Shaping a nanobody against the toxin RelE

How does a protein cover exposed hydrophobic side chains while satisfying the charges beside them? That is the problem at this site on RelE, a toxin from a termite gut metagenome. Its beta strands display phenylalanine, valine and isoleucine, while the adjoining loops carry lysine, arginine and aspartate, which are costly to take out of water without a partner.

The target sequence is: MKYVFGKQFNKDIEKLSKQYLASLLQIVSEVEEAKSIEDIPCKKLVGATKRAYRIRMGDYRITFILFVFDEKTIGFQRILIRGEAYNKEYMRQLLLQEKQSKKDN

The starting nanobody is: DVQLVESGGGLVQPGGSLRLSCAASGFDVSTAAMGWFRQAPGKEREFIGAIEGESKEPFYAVSEWGRFTISRDNSKNTLYLQMNSLRPEDTAVYYCAATIPPSPDSDEYHVYWGQGTLVTVSS

Backbone model:
């Protein structure tokens, strides 16, 4: 599958250890070789956006957005530490963004 | 009716800058995934980058990183592409596209394309 990187994802990469960077490169290679999203070991993020997914990488979670234009493209968004506070805060921010969009209707 | 209308193309010298606009009607840009593409003469259409929902952070194809900036003004229902340090290789027709919220669990989706705006970079 095709993929692109978000600006914050590039910054998150800079914080990874050498070992985790190697793990990330392997995950990106698997995404590149995948024929569809079902070939990628990911789960949908429950909550605000139905286009957001996560991939497990040890103590980290990689989040991505699925873009659908002429082809499906994976937009790598964040590399978040697994700790419940970070996962809960990320989900809370997504839910707040969704509420704001509905109010602005 | 959904429409996307690109503007801001034209002739520019190498090293110059242009700002392209994509005015949307018939939907709210803040609820869509929107992207910029280009097609140079004799080449396949190339993905430049995209922005999704209320996100402030756009996503770029690696080859375009650093020279191009995607932004969105929800109050004007408009997507922008700021292009800096233009080169002759950037000569192409530039298109915007939108994927309007389909069922996220479906392979069915509604994708709309603008007619394109020509950018020519020539000395």
């Amino acid at each position: 599958m095709k993929y692109v990187f978000g600006k914050q994802f590039n910054k998150d990469i800079e914080k990874l250890s050498k070992q985790y960077l190697a793990s990330l490169l392997q995950i990106v290679s698997e995404v590149e070789e995948a024929k569809s999203i079902e070939d990628i070991p990911c789960k949908k993020l429950v909550g605000a956006t139905k286009r957001a997914y996560r991939i497990r990488m040890g103590d980290y979670r990689i989040t991505f957005i699925l873009f659908v234009f002429d082809e499906k493209t994976i937009g790598f968004q964040r590399i978040l530490i697994r700790g419940e506070a970070y996962n809960k805060e990320y989900m809370r921010q997504l839910l707040l963004q969704e509420k704001q969009s509905k109010k602005d209707n | 009716d959904v429409q996307l209308v690109e503007s801001g193309g034209g002739l520019v010298q190498p090293g110059g800058s242009l700002r392209l606009s994509c005015a949307a009607s018939g939907f709210d840009v803040s609820t869509a995934a929107m992207g910029w593409f280009r097609q140079a003469p004799g080449k396949e259409r190339e993905f430049i980058g995209a922005i999704e929902g209320e996100s402030k952070e756009p996503f770029y194809a690696v080859s375009e990183w650093g020279r191009f900036t995607i932004s969105r003004d929800n109050s004007k229902n408009t997507l922008y592409l700021q292009m800096n340090s233009l080169r002759p290789e950037d000569t192409a027709v530039y298109y915007c596209a939108a994927t309007i919220p389909p069922s996220p669990d479906s392979d069915e989706y509604h994708v709309y394309w603008g007619q394109g705006t020509l950018v020519t970079v020539s000395s």

Every structure and binding effect described here is computed, and none is measured. Numbering runs sequentially along each chain, without an antibody scheme.

At the start, the binder's Phe59, in CDR2, lies across the target's strands. Its Ala33 and Ala50 meet target Phe67, and its Phe37, Ala50, Ala97 and Val111 gather around target Phe69. Salt bridges join binder Glu52 to target Arg51 and binder Arg45 to target Asp70. Each step alters the running best, and its substitutions carry forward only if the prediction improves.

We begin with P104M+V111M, both in CDR3, and predicted binding is weaker. Binder Pro104 rests against target Lys50, whereas methionine there finds no lasting partner. Met111 keeps valine's contact with target Phe69 and adds Asp70, while binder Glu52 stops packing against target Arg51. Losing the rigid proline may loosen the loop, but either substitution could be responsible.

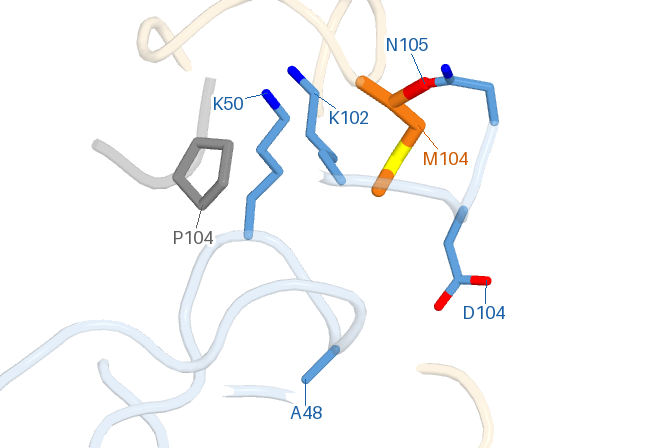
P104M is shown with the old side chain in gray, the new one in orange and target residues, including Ala48 and Lys50, in blue. These views use one predicted model apiece and draw its polar contacts as dashes; the text counts only contacts that most of the models share.

Next comes E54S+T99V, which is predicted to bind far worse. Glu54, in the binder's CDR2, has no stable contact, while Thr99, in CDR3, hydrogen-bonds to the backbone of target Val68. Valine lacks threonine's hydroxyl, but the variant cannot be placed reliably on the target, so the cause remains open.

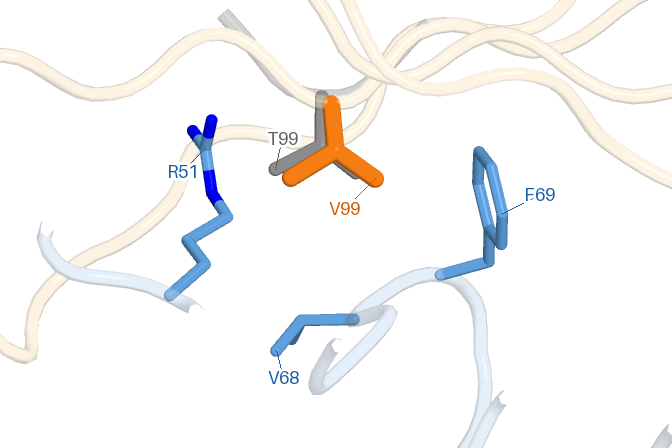
T99V is overlaid on the earlier pose beside target Arg51, Val68 and Phe69.

With E57R+D107L, the modelled interface deteriorates sharply. Binder Glu57, in CDR2, only grazes target Lys7 and Gln8, and Asp107, in CDR3, has no regular partner. The added positive charge may suit a lysine-rich target poorly, though there is no dependable structure in which to check that idea.

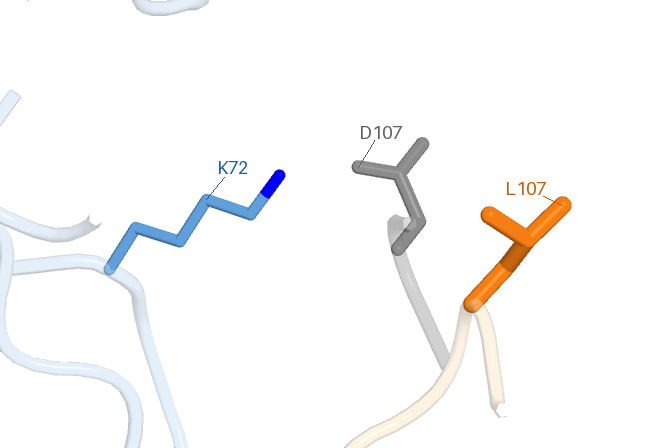
D107L is overlaid on the earlier pose with target Lys72.

The step E54R+P102R is predicted to be neutral. Unlike the glutamate it replaces, binder Arg54 reaches target Gln100, lying against it and hydrogen-bonding to its backbone. Position 102, in CDR3, stays unengaged, and binder Glu52 loses its packing against target Arg51. Gain and loss may cancel, and extra positive charge is evidently not always penalized. The start remains the running best.

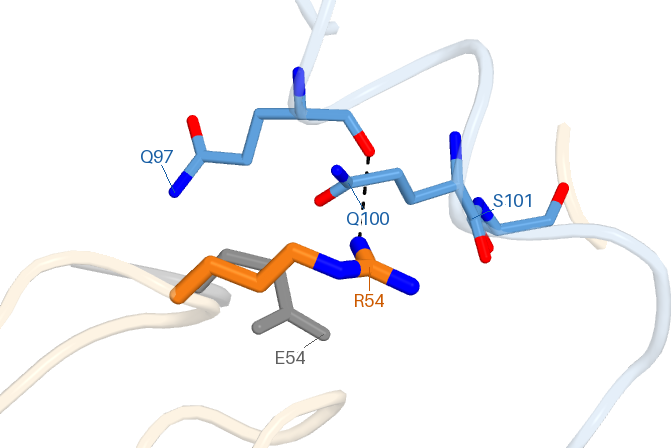
E54R appears with target Gln97, Gln100 and Ser101.

With P58T+P101Y, the modelled interface improves. Binder Pro58 only brushes target Gly6 and Lys7, whereas Thr58 forms a backbone-to-backbone hydrogen bond with Lys7. Proline has no amide hydrogen and restricts the chain, so replacing it plausibly allows this pairing. In CDR3, Tyr101 lies against target Arg51, which Pro101 scarcely reached, and an aromatic ring is a good partner for arginine's flat, charged end.

Nearby, binder Glu57 gains packing and a hydrogen bond with target Gln77, while binder Glu52 leaves target Arg51 and Phe67 and pairs with Lys50. Neither substitution can take the credit alone, and both enter the running best.

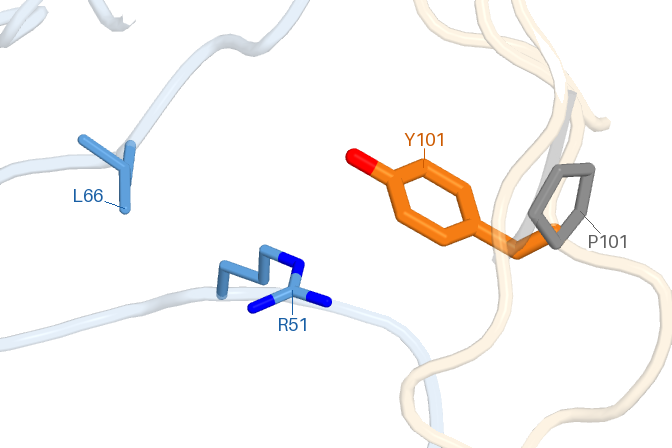
P101Y appears with target Arg51 and Leu66.

G35L+E52W is predicted to be strongly deleterious. Binder Gly35, in CDR1, sits at the fringe of target Phe69, and binder Glu52 has its salt bridge to target Lys50 and touches Ile65. The variant has no trustworthy pose. Crowding from the larger side chains and loss of the charge pair are both plausible causes.

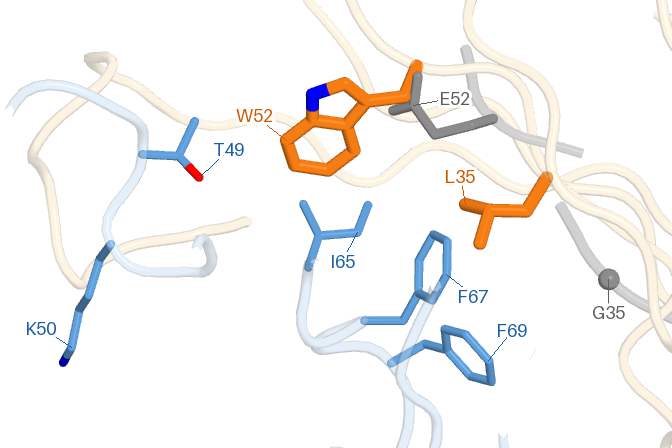
G35L+E52W is shown with target Lys50, Ile65, Phe67 and Phe69.

After F59I+A98G, predicted binding is much weaker. The binder's Phe59 ring spans target Val4, Gly6, Phe67, Gly75, Phe76 and Gln77, but isoleucine keeps only Val4, Phe67 and Gly75. Position 98, in CDR3, remains marginal to target Phe69. The binder shifts, losing the hydrogen bond from its Glu57 to target Gln77 and the contact of its Trp113 with target Phe69. A branched side chain probably covers this surface less well than a flat ring.

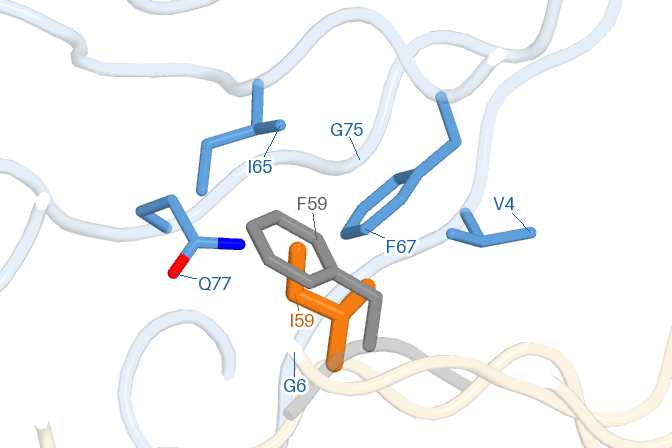
F59I appears with target Val4, Gly6, Phe67, Gly75 and Gln77.

M34I+G35E, in CDR1, is far less likely to bind, by the model. Both original residues make only glancing contact with target Phe69, and the variant's position is uncertain. Glutamate may bring unwelcome bulk and charge next to that ring, although the change at 34 could also matter.

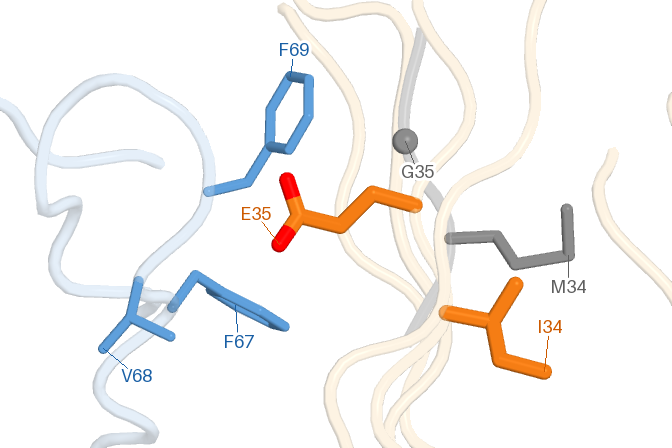
M34I+G35E is shown with target Phe67, Val68 and Phe69.

S55Q+F59L is predicted to bind much worse. Binder Ser55, in CDR2, has no persistent contact to lose, whereas Phe59 has its broad footprint on the target's strands. No reliable pose emerges, but suspicion falls on the leucine, which is hydrophobic yet lacks an aromatic face.

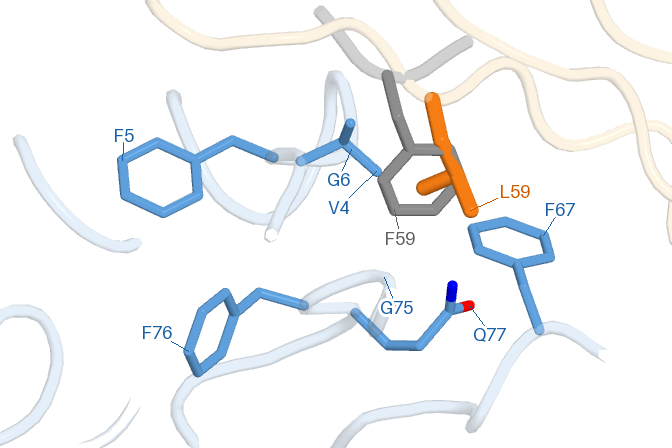
F59L appears with target Val4 to Gly6, Phe67 and Gly75 to Gln77.

For E57D+F59I, predicted binding is weaker. The pose moves, and binder Asp57, shorter than glutamate, gives up target Gln77 for a faint touch on Tyr90. Binder Ile59 merely skims target Gly6. Both CDR2 positions lose their hold, so we cannot divide the cost between them.

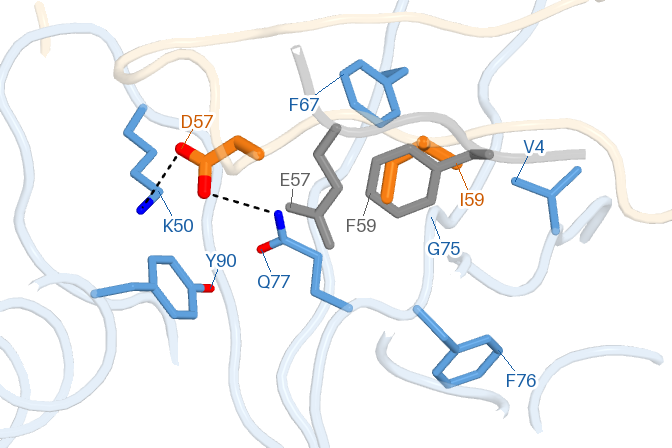
E57D+F59I is shown with target Val4, Phe67, Gln77 and Tyr90.

The pair F59I+Y101D is predicted to be highly deleterious. Binder Asp101 exchanges tyrosine's packing on target Arg51 for a salt bridge, while Ile59 stays on the strands but loses target Phe76 and Gln77. In the shifted pose, binder Phe47 and Trp113 leave target Phe69, and binder Glu57 loses its hydrogen bond. The new charge pair apparently cannot make up for these losses.

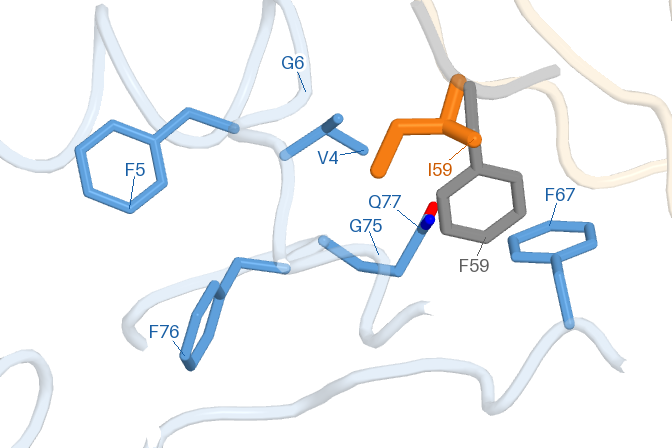
F59I appears with target Val4, Phe5, Phe67, Phe76 and Gln77.

With A33V+E57N, the modelled interface deteriorates. In CDR1, Val33 keeps alanine's contact with target Phe67 and adds Phe69, but the binder moves and its Phe47 and Ala50 lose Phe69. Binder Asn57 only brushes target Gln77 and Gly6 to Gln8, while binder Glu52 takes over the hydrogen bond to Gln77. The added packing may simply displace existing contacts.

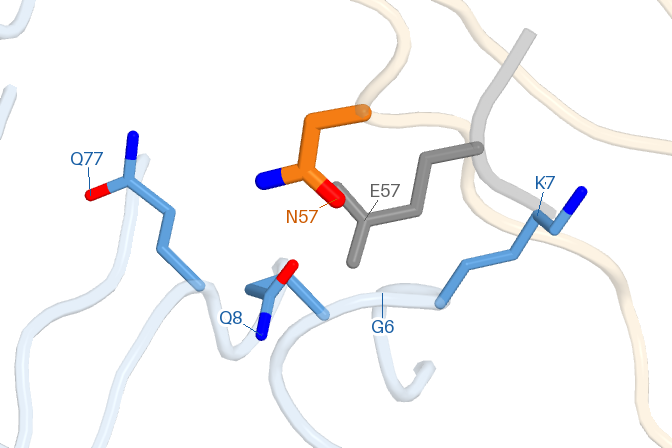
E57N is shown with target Gly6, Lys7, Gln8 and Gln77.

A97M+P104E, in CDR3, is predicted to bind far worse. Met97 touches target Phe69 as alanine did, but binder Trp113 loses that ring, which suggests crowding. Binder Pro104 rests on target Ala48 in the running best, and glutamate trades this for a slight contact with Lys50, forming no salt bridge.

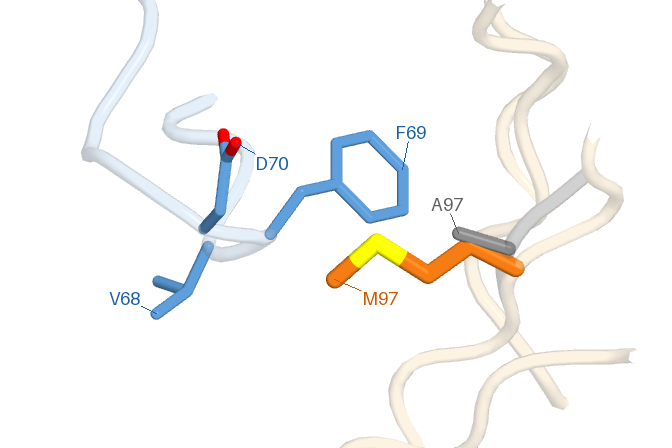
A97M appears with target Val68, Phe69 and Asp70.

S55M+Y109F leaves predicted binding about the same. Binder position 55 still has no settled partner, and Phe109, in CDR3, lies against target Val68 as tyrosine did, so the hydroxyl looks dispensable. Binder Glu52 regains target Phe67, but the pair is not carried forward.

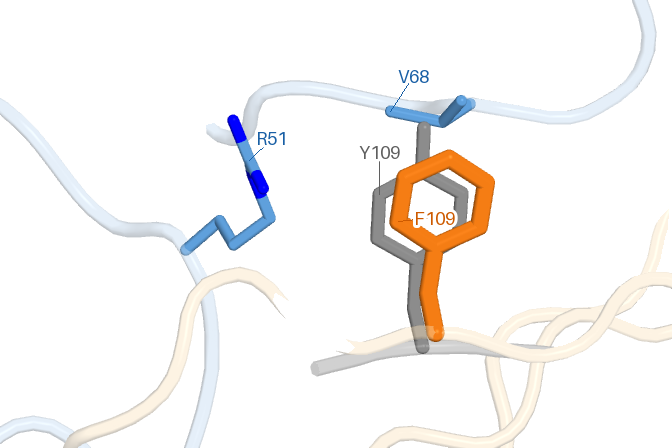
Y109F is shown with target Arg51 and Val68.

A33L+F59M is much less likely to bind, by the model. Binder Leu33 extends from target Phe67 to Phe69, and Met59 covers much of the old ring's footprint, though not target Phe76. The pose shifts, and binder Glu57 leaves target Gln77 while binder Trp113 gains a hydrogen bond to target Asp70. Flexible methionine may touch similar residues without seating the binder as a ring does, or leucine may be too bulky.

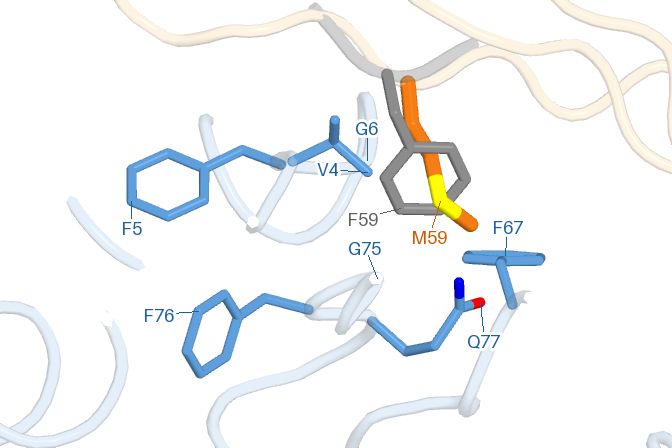
F59M appears with target Val4 to Gly6, Phe67 and Gly75 to Gln77.

With G35F+P104F, predicted binding is far weaker. Binder Phe35 reaches target Phe67 and Phe69, where glycine made almost no contact, but binder Ala50 loses Phe69. Phe104 meets target Ala48 just as proline did. The contacts alone do not explain so large a drop, though crowding at 35 would fit the leucine and glutamate variants too.

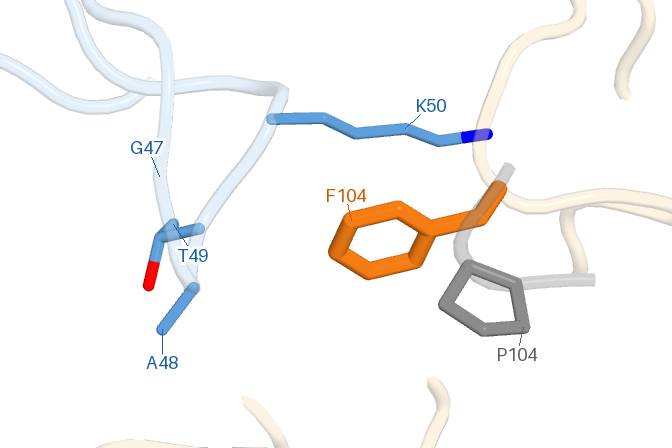
P104F is shown with target Gly47, Ala48, Thr49 and Lys50.

A33D+K56G is predicted to be beneficial. Binder Asp33 retains alanine's contact with target Phe67 and adds packing and a salt bridge with Arg51. Binder Glu52 also recovers its bridge to that arginine and its contact with target Phe67. Position 56, in CDR2, has no steady partner before or after, although glycine removes a positive charge and frees the backbone. Surrounding the arginine with carboxylates is the likeliest explanation, but the substitutions are not tested separately. Both join the running best.

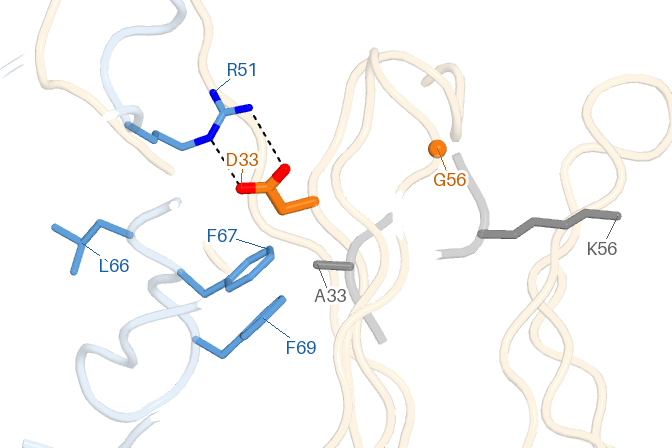
A33D+K56G appears with target Arg51, Leu66, Phe67 and Phe69.

T99V+I100V, in CDR3, is predicted to be neutral. Val99 replaces threonine's hydrogen bond to the target's Val68 backbone with packing on that residue, and still touches Phe69. Binder position 100 remains unengaged, and the backbone bond between binder Thr58 and target Lys7, absent from the running best, returns. The hydroxyl at 99 seems replaceable here, which cautions against blaming it alone for the E54S+T99V result. The running best stands.

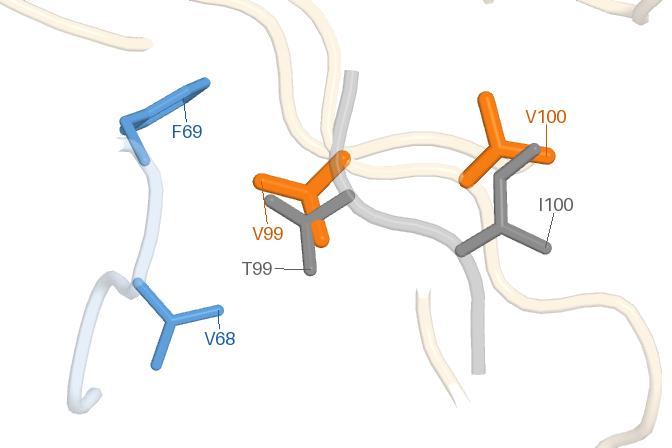
T99V+I100V is shown with target Val68 and Phe69.

The best design overall therefore carries A33D+K56G+P58T+P101Y. It is predicted to bind far better than the start, with moderate confidence in the modelled interface.

Its sequence is: DVQLVESGGGLVQPGGSLRLSCAASGFDVSTADMGWFRQAPGKEREFIGAIEGESGETFYAVSEWGRFTISRDNSKNTLYLQMNSLRPEDTAVYYCAATIYPSPDSDEYHVYWGQGTLVTVSS

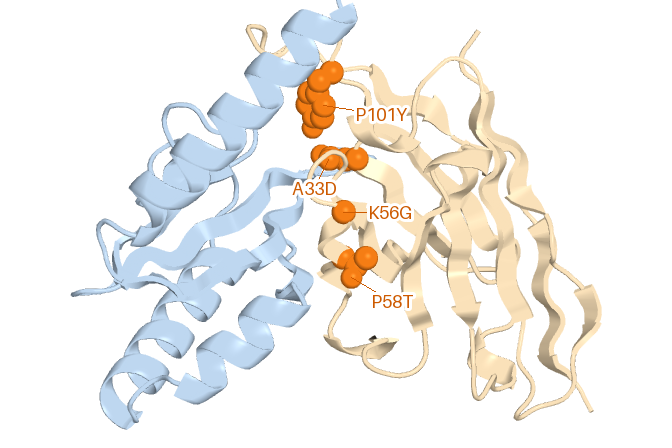
The whole complex shows the target in pale blue and the binder in pale orange, with A33D+K56G+P58T+P101Y as orange spheres.

So what does this target want from a binder? The predictions favor phenylalanine at binder position 59, spread across the strands. Every variant with isoleucine, leucine or methionine there fares worse, although each carries another substitution. Around target Phe69, they favor the binder's framework aromatics Phe37, Phe47 and Trp113, together with compact residues at 35, 50, 97 and 111. Either tyrosine or phenylalanine at binder position 109 serves against target Val68.

At the polar rim, the predictions favor binder Asp33, Glu52 and Tyr101 around target Arg51, binder Glu57 reaching target Gln77, and threonine in place of proline at 58, with binder Arg45 still paired to target Asp70. They argue against extra hydrophobic bulk at binder positions 33 and 97, a large side chain at 35, a shorter one at 57, and replacing Pro104, all as inferences from paired substitutions. The favored binder keeps its close fit around the target's aromatic rings and supplies matching polar partners at their edge.